# Fitting a minibinder to a GNAT acetyltransferase

How does a small protein grip a surface where greasy side chains lie among charged ones? That was the problem posed by our target, a GNAT family acetyltransferase from Micromonosporaceae. Its site mixed aromatic and aliphatic groups with acids, bases and exposed backbone, and covering a polar group costs energy unless something replaces its water.

The target sequence: MPQLHTSVMIRYATYTDTPQVAKTLVEAFLDTPESSWLIPDPVARRRVYQRFCPALIDYGLRQGSIYRTEDYSAVAVWRPCSLILPNPVEYEQLLDDTCGEYAYRFRLLDNALAERHPVGEHHYLAYLGVAPDRQGYGLGTALLNHRHAIFDTAGSAAYVVASSPGARDLYARLGYRLTATAPFHLPDGGPLLWPMWRQPQLARRYLN

The starting minibinder, 79 residues long: MEEVEELLREAREALARGDISLPEFRALMRRRSRLYERYGRDPEFFEYYKQLRVIFNALRAVIRVGTEAEYEEAARRRR

Co-folded model of the target and the binder:
Amino acid sequence: MPQLHTSVMIRYATYTDTPQVAKTLVEAFLDTPESSWLIPDPVARRRVYQRFCPALIDYGLRQGSIYRTEDYSAVAVWRPCSLILPNPVEYEQLLDDTCGEYAYRFRLLDNALAERHPVGEHHYLAYLGVAPDRQGYGLGTALLNHRHAIFDTAGSAAYVVASSPGARDLYARLGYRLTATAPFHLPDGGPLLWPMWRQPQLARRYLN
Amino acid sequence: MEEVEELLREAREALARGDISLPEFRALMRRRSRLYERYGRDPEFFEYYKQLRVIFNALRAVIRVGTEAEYEEAARRRR
């Protein structure tokens, strides 16, 4: 099991990283309750995600920051909320092009998230994925703390919507707290999601 | 679709005023979500939906800015 004292190398992702970043996200999300609700047929789900995730990453790189471990085993996709006005027409085209007939539930998800998205300046953790065979080694924590250190210095808040109890508990340990809209069910018998908000943590200031 | 056109009109009026409260914005968002649930598989609706996406994205920029404390207070009151 890797230890935090044996440093995890974290890199900013660029467009040359898209294939490997996308592969990590496909594998990390493929069997989650949210993804199973989006596309119940697992064969179709893999096929769609293999088209959707690279397009989503390229779209996200234009308006946010993506960080990955050196070996691509973990990926974090951040968007600054003050700059979260993505081109909605382009995004709708991306959904049609990659998801085809499955786009309906993607838009149900988008609507549920948008309805509950908080106001005020914050950074938005849109996705956090760890390759299944690399889970349990603290890689998600390492990626998050890398960004949280910067946010804490800048006085910046962060927001995430957890898609599993395990993710919810991880974020809680890192200072995220449930918002008033948490938890909620996705429509059509969908799973629970947990909106969570993190205040900047200035407790480690030193008095000399 | 009369319901969709009404929502578009209301959203455009709010954008033109340059002022909307968070509860008002969320009420409009819930209406958009329910219309999508009802009509989202209809190709004719999708052209209206794209317009809704554009106007609602713009509306987010004119939500009355509260302090972080005001946001947390509102969140606590929903309990």
């Amino acid at each position: 099991m890797p230890q935090l004292h044996t440093s995890v190398m974290i890199r900013y992702a660029t467009y040359t990283d898209t294939p490997q970043v996308a592969k990590t996200l496909v594998e990390a999300f493929l069997d989650t309750p949210e993804s199973s609700w989006l596309i119940p047929d697992p064969v179709a789900r893999r096929r769609v995600y293999q088209r959707f995730c690279p397009a989503l990453i390229d779209y996200g790189l234009r308006q946010g920051s993506i960080y990955r471990t050196e070996d691509y085993s973990a990926v974090a996709v951040w968007r600054p909320c003050s700059l979260i006005l993505p081109n909605p027409v382009e995004y709708e085209q991306l959904l049609d092009d990659t998801c085809g007939e499955y786009a309906y539930r993607f838009r149900l998800l988008d609507n549920a998230l948008a309805e509950r998205h908080p106001v005020g300046e914050h950074h938005y953790l849109a996705y956090l994925g760890v390759a299944p065979d690399r889970q349990g080694y603290g890689l998600g924590t390492a990626l998050l703390n890398h960004r949280h250190a910067i946010f804490d210095t800048a006085g910046s808040a962060a927001y995430v919507v957890a898609s599993s109890p395990g993710a919810r508990d991880l974020y809680a340990r890192l200072g995220y707290r449930l918002t008033a809209t948490a938890p909620f069910h996705l429509p059509d018998g969908g799973p629970l999601l947990w909106p969570m908000w993190r205040q900047p943590q200035l407790a480690r200031r030193y008095l000399n | 679709m009369e319901e969709v056109e009404e929502l578009l009109r209301e959203a455009r009026e709010a954008l033109a005023r340059g002022d909307i409260s968070l509860p008002e914005f969320r009420a409009l968002m819930r209406r958009r979500s329910r219309l999508y649930e009802r009509y989202g598989r209809d190709p004719e609706f999708f052209e209206y939906y794209k317009q809704l996406r554009v106007i609602f994205n713009a509306l987010r920029a004119v939500i009355r800015v509260g302090t972080e404390a005001e946001y947390e207070e509102a969140a606590r009151r929903r309990r």

None of these binders was made or tested, so every structure and binding outcome is a prediction. Each mutant was built from the best design so far, the parent. Substituted residues always belong to the binder, and the residues they contact belong to the target.

## Arginine 32 to histidine, arginine 41 to methionine

On the binder's second helix, Arg32 hydrogen-bonded to the target's Asn111, while Arg41, in the following loop, lay against Tyr104. Compared with the parent, this mutant was predicted to bind far more weakly. Met41 still met Tyr104, but His32 hardly reached Asn111. Shorter reach or lost positive charge may have mattered, though the two substitutions could not be separated.

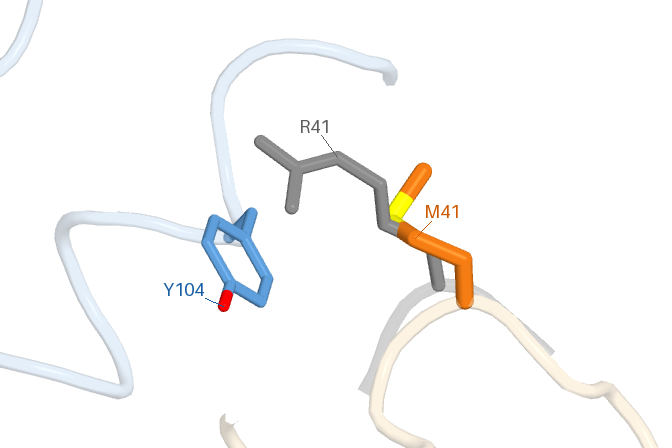
Arginine 41 to methionine beside Tyr104, with the old side chain gray, the new one orange and the target blue. In every panel, a dashed line is a polar contact in that particular model; a bond that most other predictions lack is treated as absent in the text.

## Arginine 26 to tyrosine, phenylalanine 46 to glutamine

Arg26, on helix 2, hydrogen-bonded to the target backbone at Glu115, Arg116 and His117. Phe46, on helix 3, rested on Arg107. Of the two designs, the parent was the better predicted binder by a wide margin. Tyr26 touched Glu115 but bonded only to the His117 backbone, Gln46 had no stable partner, and the binder shifted. A lone hydroxyl probably could not replace arginine's fan of hydrogen-bond donors.

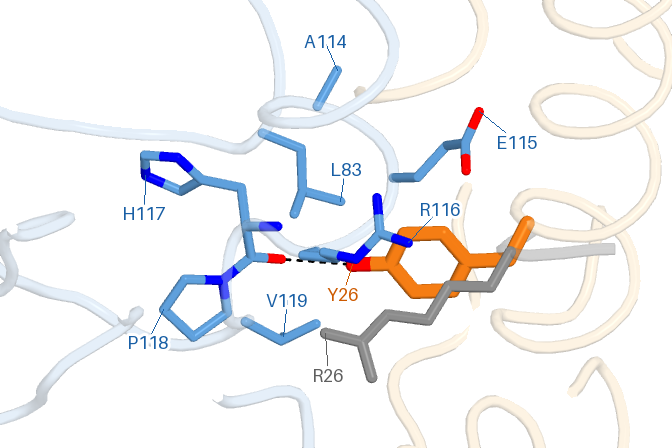
Arginine 26 to tyrosine, with the target's Glu115, Arg116 and His117.

## Arginine 30 to histidine, asparagine 57 to methionine, alanine 75 to valine

Arg30 leaned on Glu115, Asn57 on helix 3 touched Leu85, and Ala75 on helix 4 grazed Ala180. This mutant might well bind as tightly as the parent, the prediction suggested. His30 added a hydrogen bond to Glu115, Met57 traded Leu85 for Pro88, and Val75 made no lasting contact. Gains and losses perhaps cancelled, and the parent stayed.

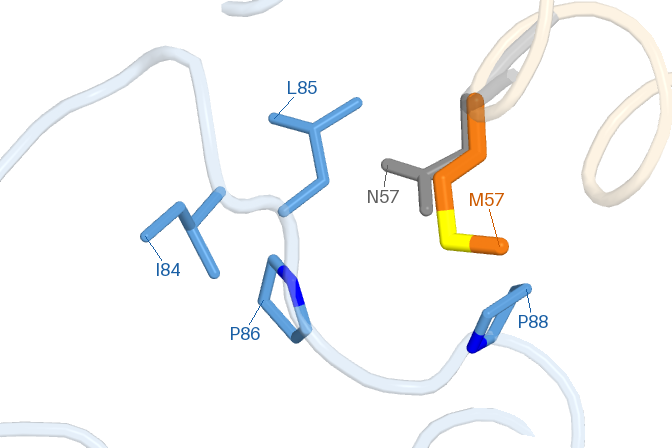
Asparagine 57 to methionine, near the target's Leu85 and Pro88.

## Tyrosine 36 to leucine, glycine 40 to methionine

Tyr36, on helix 2, spread across the target's Tyr104, Arg107 and Leu108, while the loop residue Gly40 only brushed Tyr104. These substitutions brought a decline in predicted binding. Leu36 no longer reached Tyr104. Met40 did, but the binder's Glu37 and Arg41 lost their hold on it. Leucine may have been too small for this patch, or replacing a flexible glycine may have disturbed the loop.

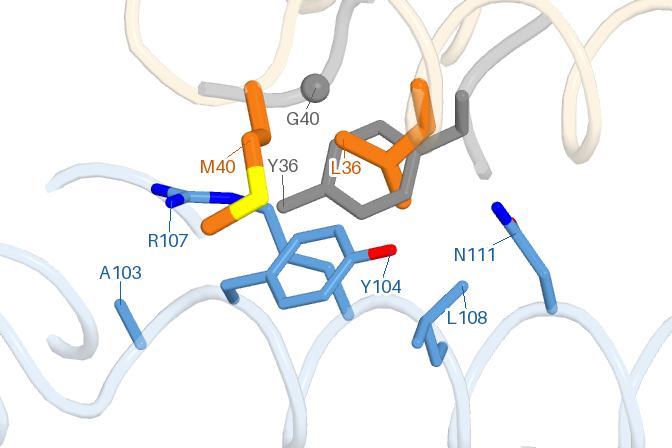
Tyrosine 36 to leucine and glycine 40 to methionine, around the target's Tyr104, Arg107 and Leu108.

## Methionine 29 to glutamine, tyrosine 36 to histidine, arginine 41 to methionine

Met29, on helix 2, covered Ala114 and Glu115, Tyr36 occupied its patch, and Arg41 flanked Tyr104. Predicted binding dropped. Yet Gln29 hydrogen-bonded to the Ala114 backbone, His36 kept the tyrosine's partners and bonded to Asn111, and Met41 stayed on Tyr104. Elsewhere, the binder's Arg60 lost its bond to Ala114. The new hydrogen bonds perhaps failed to repay the cost of burying more polar side chains.

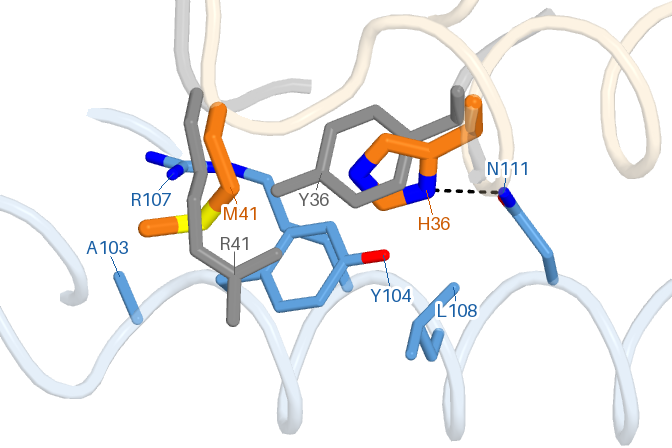
Tyrosine 36 to histidine and arginine 41 to methionine, with the target's Tyr104, Arg107, Leu108 and Asn111.

## Arginine 53 to valine, asparagine 57 to tyrosine, arginine 78 to leucine

On helix 3, Arg53 formed a salt bridge with Glu92 and Asn57 touched Leu85. Arg78, on helix 4, had no regular partner. Against the parent, this mutant was predicted to bind more tightly, and it became the new parent.

Val53 settled on Pro88, while Tyr57 lay along the target from Leu85 to Pro88 and hydrogen-bonded to the Leu85 backbone. Leu78 remained clear of the target. Proline rings offer good surfaces for aromatic and aliphatic groups, so covering them plausibly outweighed an exposed salt bridge, although no substitution was tried alone.

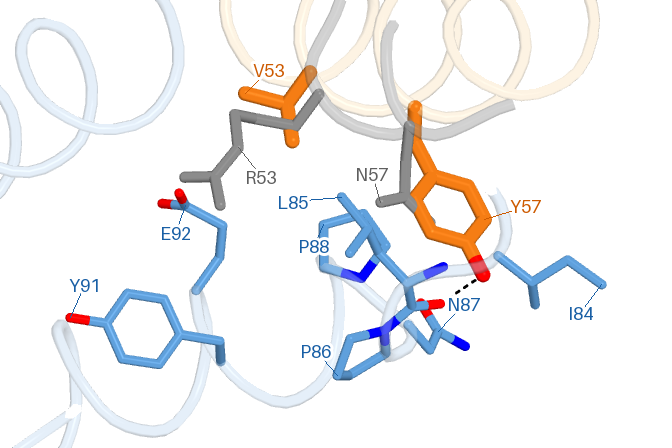
Asparagine 57 to tyrosine and arginine 53 to valine, with the target's Leu85, Pro86, Pro88 and Glu92.

## Tyrosine 49 to phenylalanine, valine 65 to isoleucine

Tyr49, on helix 3, hydrogen-bonded to Asn111, and the loop residue Val65 skimmed Val119 and Gly120. Here the prediction preferred the parent. Phe49 rested on Arg107 but had no hydroxyl to offer Asn111, and Ile65 made no persistent contact. The missing hydroxyl was a plausible cause, though the binder's Tyr57 also slipped off Asn87.

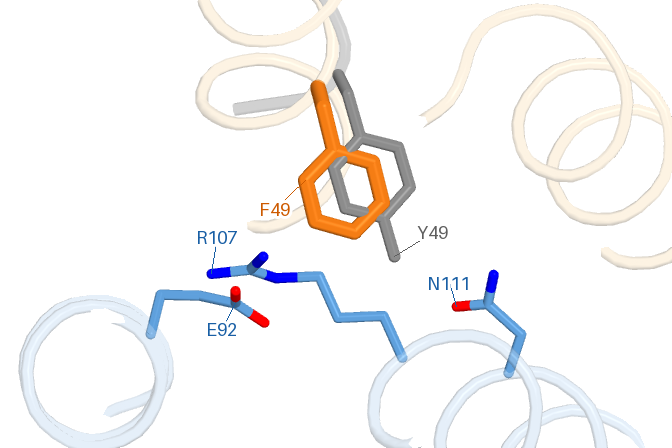
Tyrosine 49 to phenylalanine, with the target's Arg107 and Asn111.

## Arginine 26 to glycine, glutamate 37 to threonine

Arg26 held the target backbone around Glu115. Glu37, on helix 2, touched Leu108 and bonded to Tyr104 through its own backbone. By the prediction, this mutant might well bind far less tightly than the parent. Thr37 preserved both contacts, but Gly26 offered none, and the binder moved, pulling its Met29 off Ala114 and Glu115. Glycine probably removed an anchor, and it also tends to loosen helices.

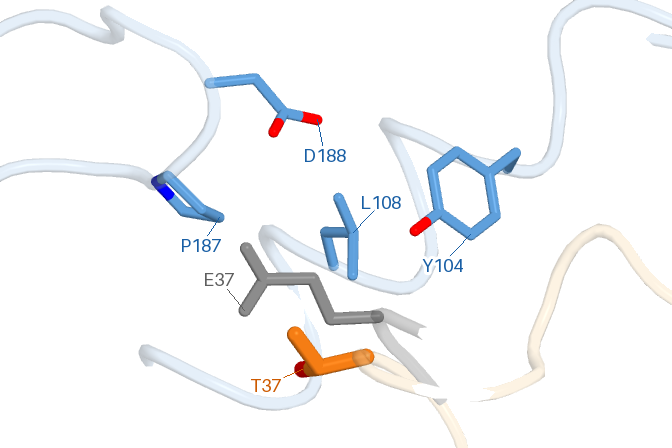
Glutamate 37 to threonine, near the target's Tyr104 and Leu108.

## Arginine 26 to tyrosine, glutamate 37 to aspartate

The same residues were involved, Arg26 on the backbone from Glu115 to His117 and Glu37 beside Tyr104 and Leu108. The result was a steep decline in predicted binding. No reliable bound arrangement emerged, so there were no contacts to explain it, though the loss of arginine was again a suspect.

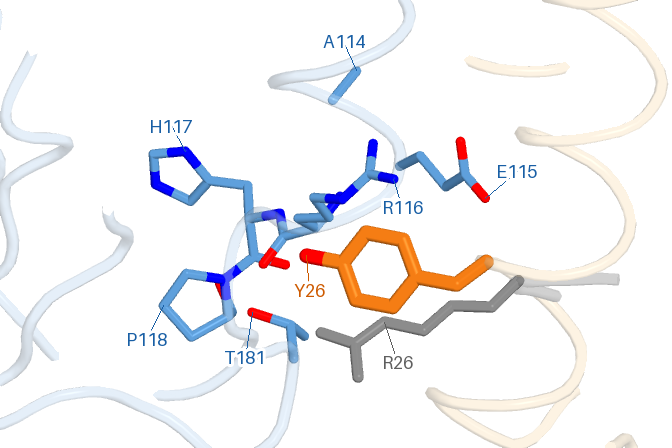
Arginine 26 to tyrosine near the target's Glu115 to Pro118, with the mutant laid onto the earlier design's pose.

## Arginine 26 to tyrosine, serine 33 to aspartate

Along helix 2, Arg26 made its backbone bonds and Ser33 sat just within reach of Asn111 and Glu115. Predicted binding fell sharply. The binder shifted, Tyr26 merely grazed the target, and Asp33 pressed against Asn111 and the like-charged Glu115. Repulsion between the acids probably compounded the loss of the backbone bonds.

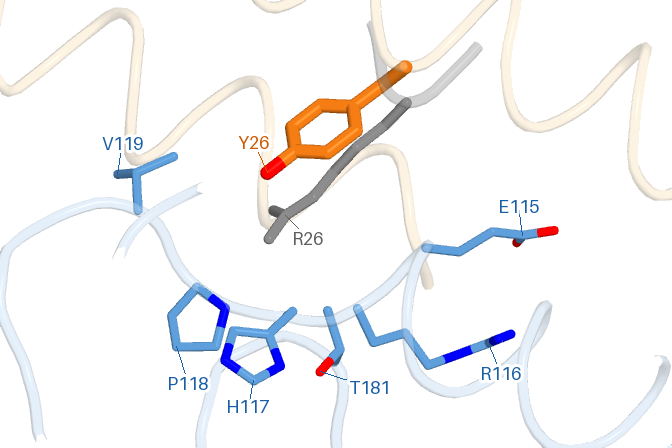
Arginine 26 to tyrosine, with the target's Glu115, His117 and Val119.

## Phenylalanine 46 to arginine, glutamate 72 to arginine

Phe46 lay on Arg107, whereas Glu72, on helix 4, had no settled contact. Mutant and parent were predicted to bind about equally, and the parent was kept. Neither new arginine engaged the target. The binder shifted, losing the bonds from its Arg32 and Tyr49 to Asn111 but gaining contacts with Pro86, Val89 and Asn111. Apparently those hydrogen bonds could be traded for packing.

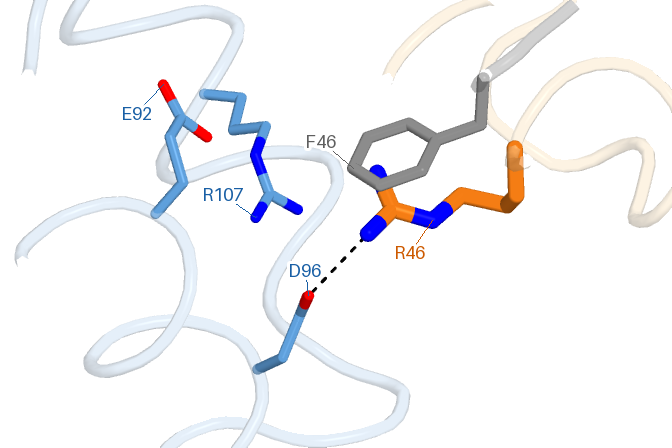
Phenylalanine 46 to arginine, near the target's Glu92, Asp96 and Arg107.

## Leucine 28 to phenylalanine, methionine 29 to leucine

On helix 2, Leu28 had no steady target partner, while Met29 covered Ala114 and Glu115. This time the better predicted binder was the mutant, which took over as parent. Leu29 kept the same partners, and Phe28 stayed off the target, so the contacts did not explain the gain. A less flexible side chain at 29, or better packing within the binder, might have helped.

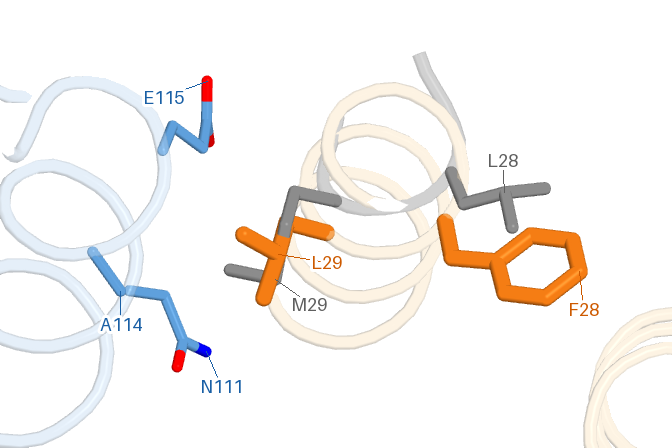
Methionine 29 to leucine and leucine 28 to phenylalanine, near the target's Asn111, Ala114 and Glu115.

## Serine 33 to asparagine, tyrosine 36 to glutamate

In this parent, Ser33 hydrogen-bonded to Glu115, and Tyr36 still spanned Tyr104, Arg107 and Leu108. The prediction was that this mutant might well bind much less tightly. It found no trustworthy docking position. Putting a charge on a largely nonpolar patch was a likely penalty, and asparagine may have crowded the serine's place.

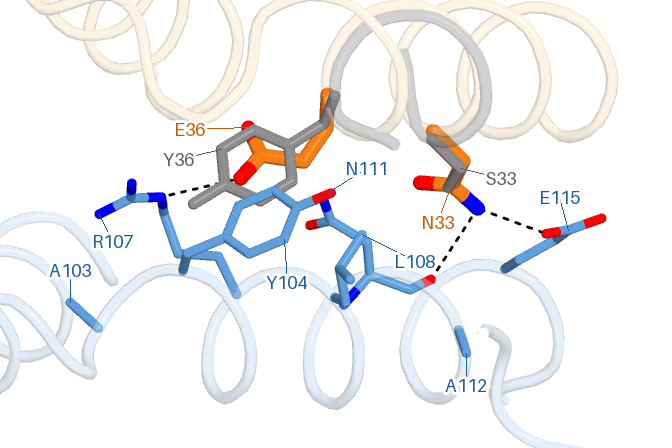
Tyrosine 36 to glutamate and serine 33 to asparagine, with the target's Tyr104, Arg107, Leu108 and Glu115.

## Phenylalanine 46 to methionine, tyrosine 57 to tryptophan

Phe46 rested on Arg107, and Tyr57 bonded to the Leu85 backbone while lying along Pro86, Asn87 and Pro88. Together, these substitutions improved predicted binding, and both were carried forward.

Met46 stayed on Arg107, and Trp57 packed against Leu85 and Pro88 without the hydrogen bond. As the binder shifted, its Tyr36 bonded to the Tyr104 backbone and its Lys50 formed a salt bridge with Asp96, although its Glu37 approached the acidic Asp188. The broad indole and the new seating may both have contributed.

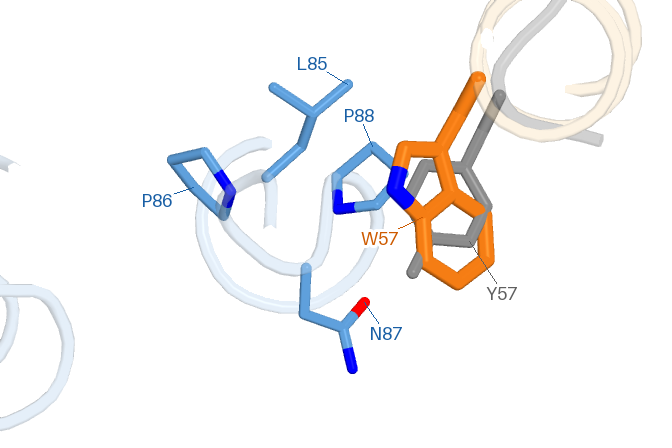
Tyrosine 57 to tryptophan, beside the target's Leu85 to Pro88.

## Arginine 32 to phenylalanine, glutamate 37 to asparagine

Arg32 now only brushed Asn111 and Ala114. Glu37 retained its contacts with Tyr104 and Leu108 and lay near Asp188. Predicted binding dropped steeply, so the parent stayed. Phe32 packed on Asn111, but Asn37 nearly let go of both partners, and the binder shifted, losing contacts with Glu115, Glu92 and Leu85. Any relief from removing the like charge was apparently outweighed by poorer seating.

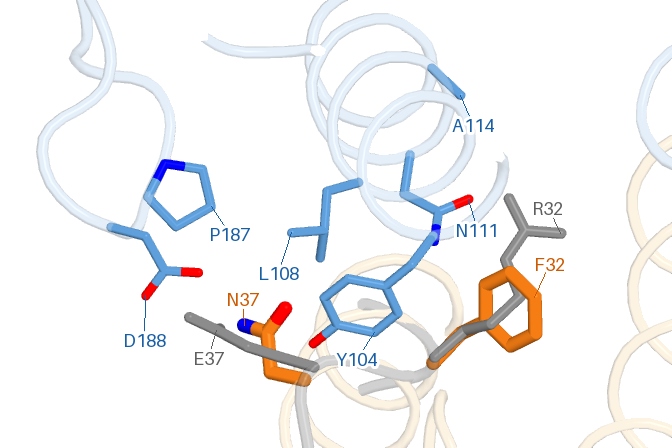
Glutamate 37 to asparagine and arginine 32 to phenylalanine, with the target's Tyr104, Leu108, Asn111 and Asp188.

## What this target wanted

The best design carried Phe28, Leu29, Met46, Val53, Trp57 and Leu78. It was predicted to bind far better than the starting design, with a confidently modelled interface.

Its sequence: MEEVEELLREAREALARGDISLPEFRAFLRRRSRLYERYGRDPEFMEYYKQLVVIFWALRAVIRVGTEAEYEEAARRLR

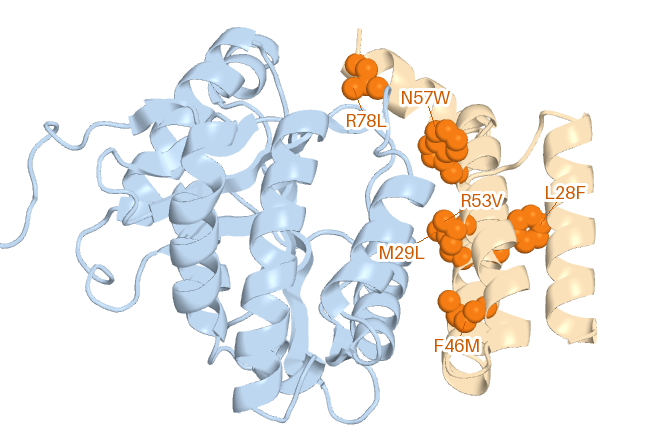
The final complex, with the target pale blue, the binder pale orange and the side chains that differ from the start as orange spheres.

On the binder's helix 2, the predictions favored arginine at 26, donating hydrogen bonds to the target backbone at Glu115 and His117, and tyrosine at 36, covering Tyr104, Arg107 and Leu108. Every mutant that replaced either was predicted to bind more weakly. Between them, they favored a nonpolar leucine at 29 and a small serine at 33, both meeting Glu115. Arg32 and Glu37, along with Arg41 in the loop, also appeared worth keeping.

On helix 3, they favored a large aromatic at 57 and a small hydrophobe at 53, against the target's Leu85 and Pro88. Tyrosine at 49 supplied a hydroxyl for Asn111, and lysine at 50 paired with Asp96, while position 46 was more tolerant.

Because substitutions always came in groups, these preferences remained inferences. The predictions argued against placing an acid at 33 or 36, shrinking the ring at 36, and trading nonpolar packing for an extra hydrogen bond.